# Substitutions in a minibinder against a HicA family toxin

The target, a bacterial HicA family toxin from a type II toxin-antitoxin system: MRLPRDLRGADLQRALQRPGYRATRQRGSHVRATTMVNGKHHEVIPLHDPIKIGTMSSILKSVASHHEVSVQDLLDLLDL

The starting design, a 78-residue helical minibinder: EEEEEEEERVIARLYRLARRFKRILRRLRGEGAESALRIVERVLERMLKRAKGNPRLQEIFRHFARFFRRLARRALRQ

In silico complex, binder last:
């Protein structure tokens, strides 16, 4: 599994809109991205750059798990 | 609100299609994967035509079409 190296939080939030996550709340340097697709789920994304690899991995794993796809499938869907 | 619910239902169906397509690709080799992709592409083309006048749905369908092509290309290389 290969993760993007220099992805900003805003880029991740924007990419997640494609699989149905919308920004529903922003508190300072964090945004809540929420989906109702396959049930309600949300992630809190730090917007300051760059997003840490561990944080990005955790978010991607959570999103992939919610939609019952692999993280690799999700990376292909996000086109990162 | 009614439009948002339709979009959510469409995206949920696209995720189900993606999981089904992956299962099919695992069982197919070469020529079968190309045939499965052509079938998926025809389904997506029909969805795009029905989504005429709904730019958000069209964007969603185009995005998933790129995704399905990537899945098929990966399966063909294996």
């Amino acid at each position: 599994m290969r993760l993007p190296r220099d992805l900003r939080g805003a880029d991740l939030q924007r990419a997640l809109q494609r699989p149905g996550y919308r920004a529903t709340r922003q508190r300072g340097s964090h945004v809540r991205a929420t989906t109702m697709v396959n049930g309600k789920h949300h992630e809190v994304i730090p917007l300051h750059d760059p997003i840490k690899i561990g944080t990005m991995s955790s978010i991607l794993k959570s999103v992939a798990s919610h939609h019952e796809v692999s993280v690799q499938d999700l990376l292909d869907l996000l086109d990162l | 609100e009614e439009e948002e619910e339709e979009e959510e239902r469409v995206i949920a169906r696209l995720y189900r299609l993606a999981r089904r397509f992956k299962r099919i690709l695992r069982r197919l080799r070469g020529e079968g994967a190309e045939s499965a992709l052509r079938i998926v592409e025809r389904v997506l083309e029909r969805m795009l035509k029905r989504a005429k006048g709904n730019p958000r749905l069209q964007e969603i369908f185009r995005h998933f079409a790129r995704f399905f092509r990537r899945l098929a290309r990966r399966a063909l290389r294996q």

The target site combines nonpolar residues (P19, M36, V37, V69, L77) with basic R18 and R22 and acidic D73, D76 and D79. The binder meets it with helices 1 and 3. All structures and binding outcomes here come from computation, not measurement. Each mutant is made from, and compared with, the baseline, the best design so far.

## I11→V and L25→R

In binder helix 1, I11 rests against target P19 and V37, while L25 makes no lasting contact. The mutant ranks worse. No reliable binding mode emerges. Valine may be too short to cover the nonpolar patch, though the arginine could also be responsible.

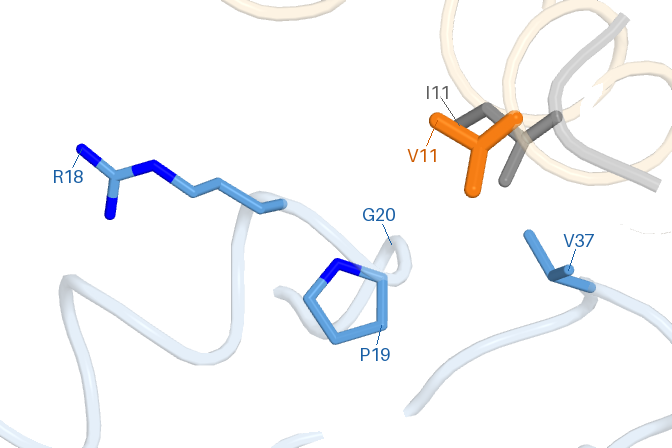
I11→V near target R18, P19, G20 and V37, with the old side chain gray, the new one orange and the target's residues blue. Throughout, dashed lines are the polar contacts of just the one model drawn; some don't hold up in repeat predictions, and the text doesn't count them.

## R56→D and F67→D

In helix 3, R56 sits near the like-charged target R22, and F67 lies against target D73, D76 and L77. Predicted binding is reduced, and the pose becomes uncertain. An aspartate at 56 might suit R22, but one at 67 plausibly exchanges nonpolar contact for repulsion.

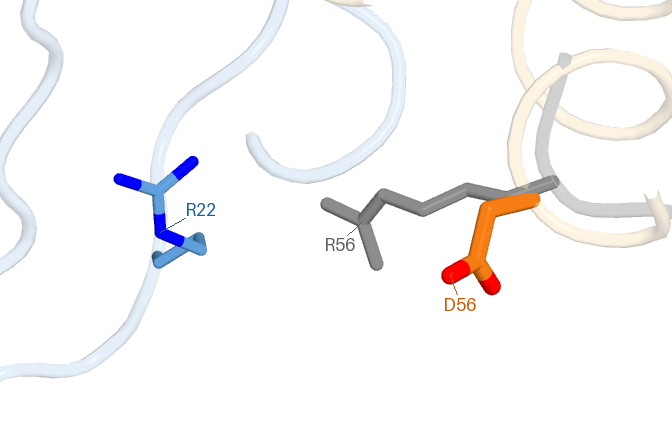
R56→D near target R22, with the mutant laid onto the baseline's pose.

## S35→R

Binder S35, in helix 2, does not engage the target. The substitution is predicted to be neutral and is not kept. Arginine also stays clear of the interface, which probably explains the tolerance.

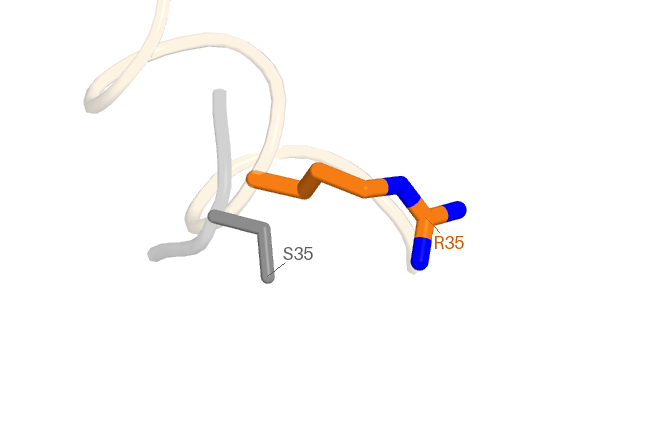
S35→R, with no target residue close enough to draw.

## A12→L and F67→N

Binder A12 in helix 1 grazes target V37 and N38, while F67 covers D73, D76 and L77. This mutant is predicted to bind more weakly and cannot be placed reliably. Leucine may crowd the interface, or the small, polar asparagine may fail to replace the ring.

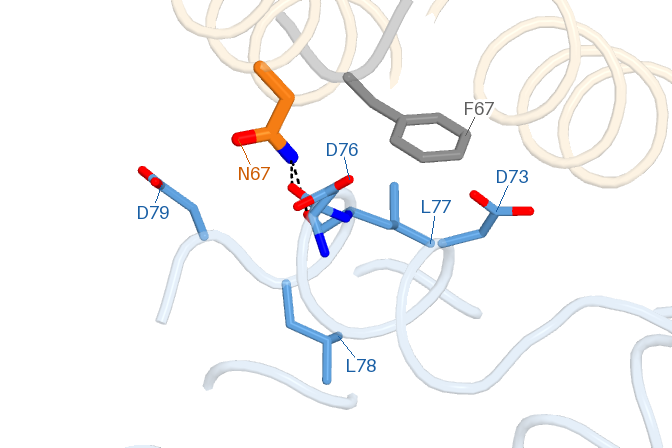
F67→N near target D73, D76, L77, L78 and D79.

## E8→K and R19→V

In helix 1, E8 forms a salt bridge with target R22 and touches M36 and V37. Binder R19 hydrogen-bonds to the target's H67 backbone and lies along E68. The pair is predicted to be deleterious, leaving the pose unresolved. Lysine reverses the charge facing R22 and valine's side chain cannot hydrogen-bond, so either could matter.

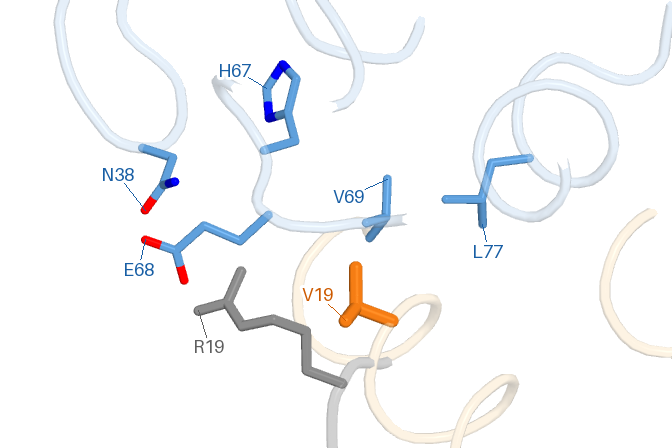
R19→V near target N38, H67, E68, V69 and L77.

## Y15→Q and R74→N

Binder Y15 in helix 1 nestles among target P19, V37, H67 and L77, and R74 in helix 3 pairs with D76. The mutant is inferior by the score, with no dependable pose. Losing the aromatic ring, the salt bridge or both could account for this.

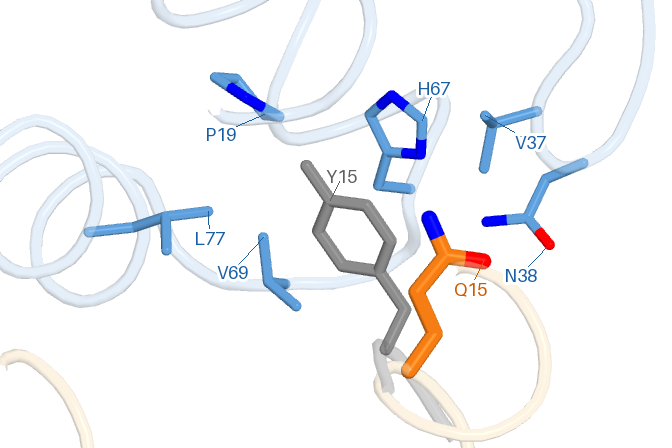
Y15→Q near target P19, V37, N38, H67, V69 and L77, with the mutant laid onto the baseline's pose.

## Y15→F and R70→K

Binder Y15 occupies the largely nonpolar patch around target P19 and L77. R70, in helix 3, hydrogen-bonds to the target's D76 backbone and forms a salt bridge with D79. Predicted binding is greatly improved, and this mutant becomes the baseline.

F15 retains P19, H67 and L77 and trades V37 for V69. K70 lies against D76 and preserves the D79 bridge. Removing a hydroxyl from nonpolar surroundings may help, but the two substitutions' contributions cannot be separated.

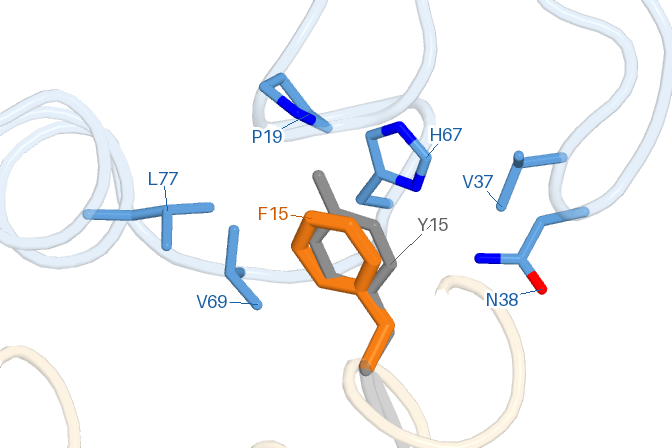
Y15→F near target P19, V37, N38, H67, V69 and L77.

## I11→S and K70→T

Binder I11 covers target P19 and V37, while K70 touches D76 and pairs with D79. The mutant ranks far worse and has no well-defined pose. Serine offers little nonpolar surface, and threonine lacks lysine's reach and charge, so both are plausible causes.

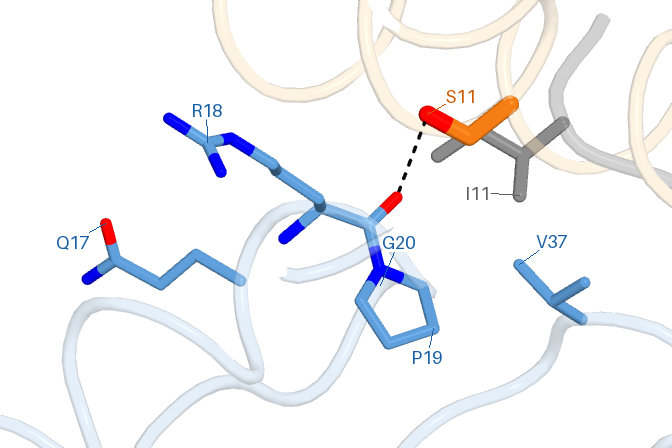
I11→S near target Q17, R18, P19, G20 and V37.

## R66→K and F67→K

In this baseline, R66 in helix 3 only brushes target D79, whereas F67 lies across D73, D76 and L77. Predicted binding is sharply reduced, and placement is uncertain. The lost ring is the likelier cause: lysine complements aspartates but may cover L77 poorly.

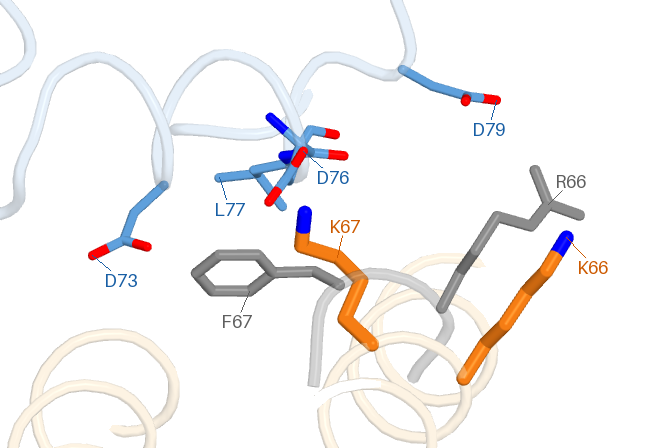
F67→K and R66→K near target D73, D76, L77 and D79.

## F64→M and R74→N

In helix 3, F64 contacts target L77 and R74 bridges to D76. This mutant is predicted to bind much more weakly. M64 still reaches L77, but N74 loses contact, and binder K70 switches its salt bridge from D79 to D76. Poorer pairing with the aspartates may be costly, as may the flexible methionine.

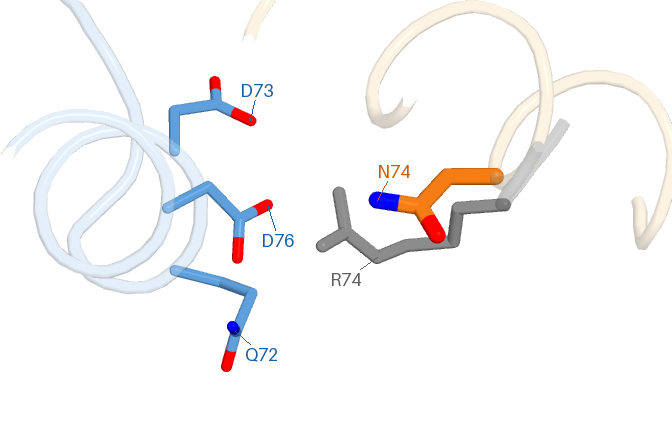
R74→N near target Q72, D73 and D76.

## F64→M and F67→Y

Both binder phenylalanines touch target L77, and F67 also meets D73 and D76. The mutant is markedly inferior by the score. Yet these contacts persist, and Y67 adds a hydrogen bond to D73, so they do not explain the loss. F64→M is shared with the previous mutant, making it a suspect without isolating it.

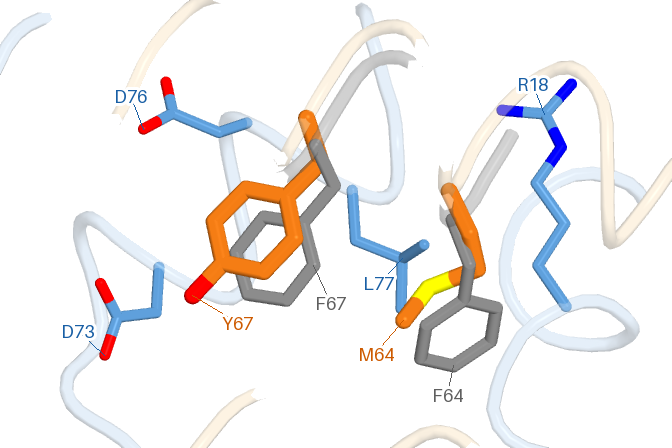
F67→Y and F64→M near target R18, D73, D76 and L77.

## F67→I

Here the binder ring over target D73, D76 and L77 is replaced on its own. The substitution is predicted to be strongly deleterious, and no trustworthy pose remains. Hydrophobicity alone appears insufficient: the site probably needs phenylalanine's broad, flat shape, which the aspartate, asparagine and lysine tried earlier also lack.

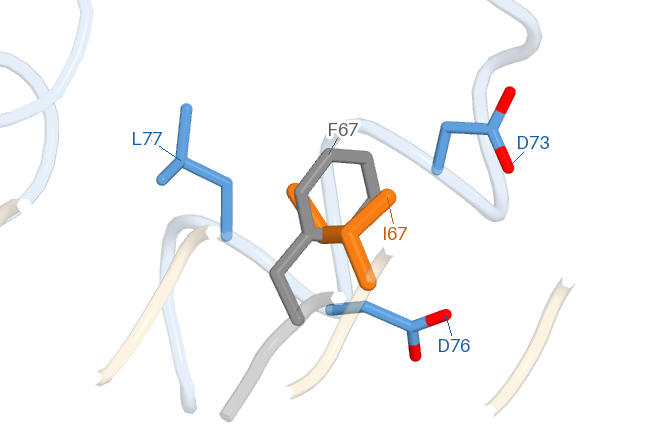
F67→I near target D73, D76 and L77.

## E4→D and L71→E

Binder E4 in helix 1 leans on target R22, and L71 in helix 3 skims D73 and D76. Predicted binding is essentially unchanged, so the baseline stays. D4 gains a salt bridge with R22, while E71 puts negative charge near the aspartates. The effects may cancel, or both may be small.

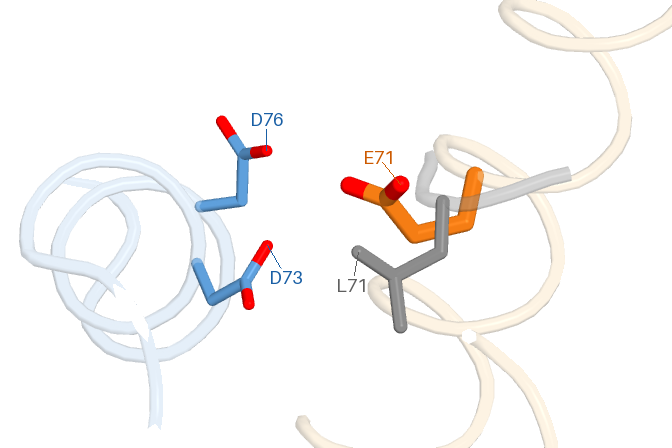
L71→E near target D73 and D76.

## R66→I

Binder R66 has only marginal contact with target D79. The mutant ranks about the same and is not carried forward. I66 leaves the target alone, suggesting that this arginine is dispensable and that F67→K caused the earlier loss alongside R66→K.

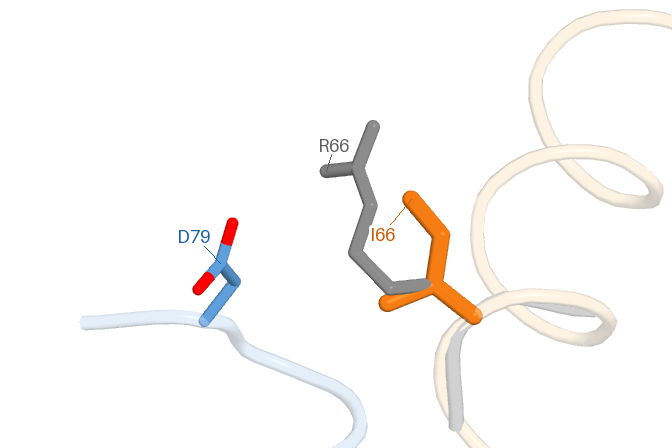
R66→I near target D79.

## A36→Q and H63→A

Binder A36 in helix 2 makes no persistent contact, while H63 in helix 3 touches and hydrogen-bonds to target R18. The mutant is predicted to bind more tightly and becomes the baseline.

Q36 remains off the interface, and A63 touches R18 without the hydrogen bond. Binder E59 gains a salt bridge with R18 and binder R56 a hydrogen bond to Q17, although R66 now lies near R18's like charge. The smaller alanine may let R18 reach a better partner, but a contribution from Q36 cannot be excluded.

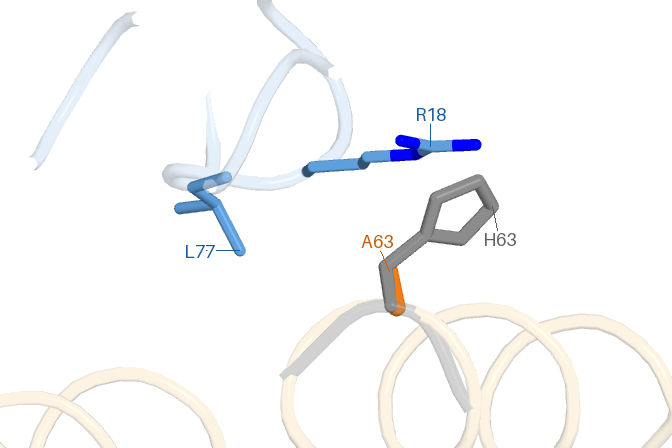
H63→A near target R18 and L77.

## F61→I

Binder F61 lies in helix 3 without engaging the target. The mutant ranks better and is adopted. I61 makes no lasting target contact either, so the interface does not explain the gain. A change in the binder's own packing is one possibility.

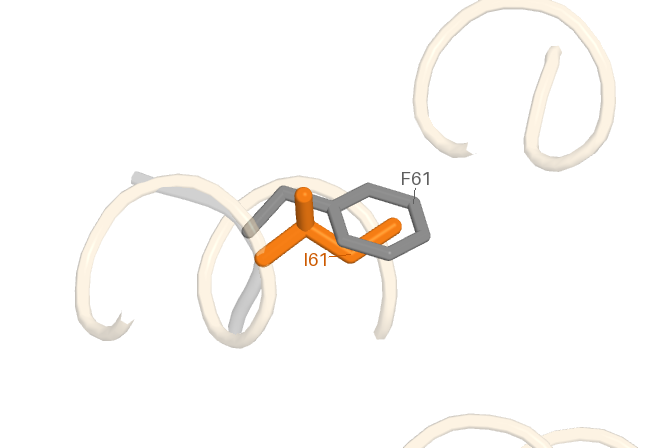
F61→I, with no target residue close enough to draw.

## What the predictions favor

The best design carries Y15→F, A36→Q, F61→I, H63→A and R70→K. It ranks far better than the start, with a confidently predicted interface.

Its sequence: EEEEEEEERVIARLFRLARRFKRILRRLRGEGAESQLRIVERVLERMLKRAKGNPRLQEIIRAFARFFRKLARRALRQ

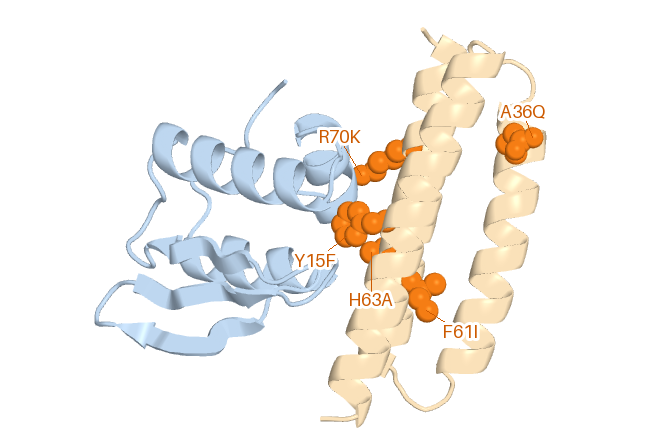
The final complex, with the target pale blue, the binder pale orange and side chains that differ from the start as orange spheres.

The predictions favor a nonpolar center: binder I11 against target P19 and V37, F15 against P19, H67, V69 and L77, and F64 and F67 over L77. The evidence is firmest for phenylalanine at 67, the only one of these positions changed alone.

Around that center, they favor complementary charges. Binder K22, K70 and R74 pair with target D73, D79 and D76, respectively, while binder E7 and E59 pair with R22 and R18. A long hydrogen-bond donor at binder position 19 reaches the H67 backbone, and a small residue at 63 appears to suit R18.

Binder positions 35 and 66 tolerate the substitutions tried. The changes to avoid, judging mostly from paired substitutions, are shrinking the central side chains, making them polar, putting methionine at 64 and removing the positive charges that face the target's aspartates.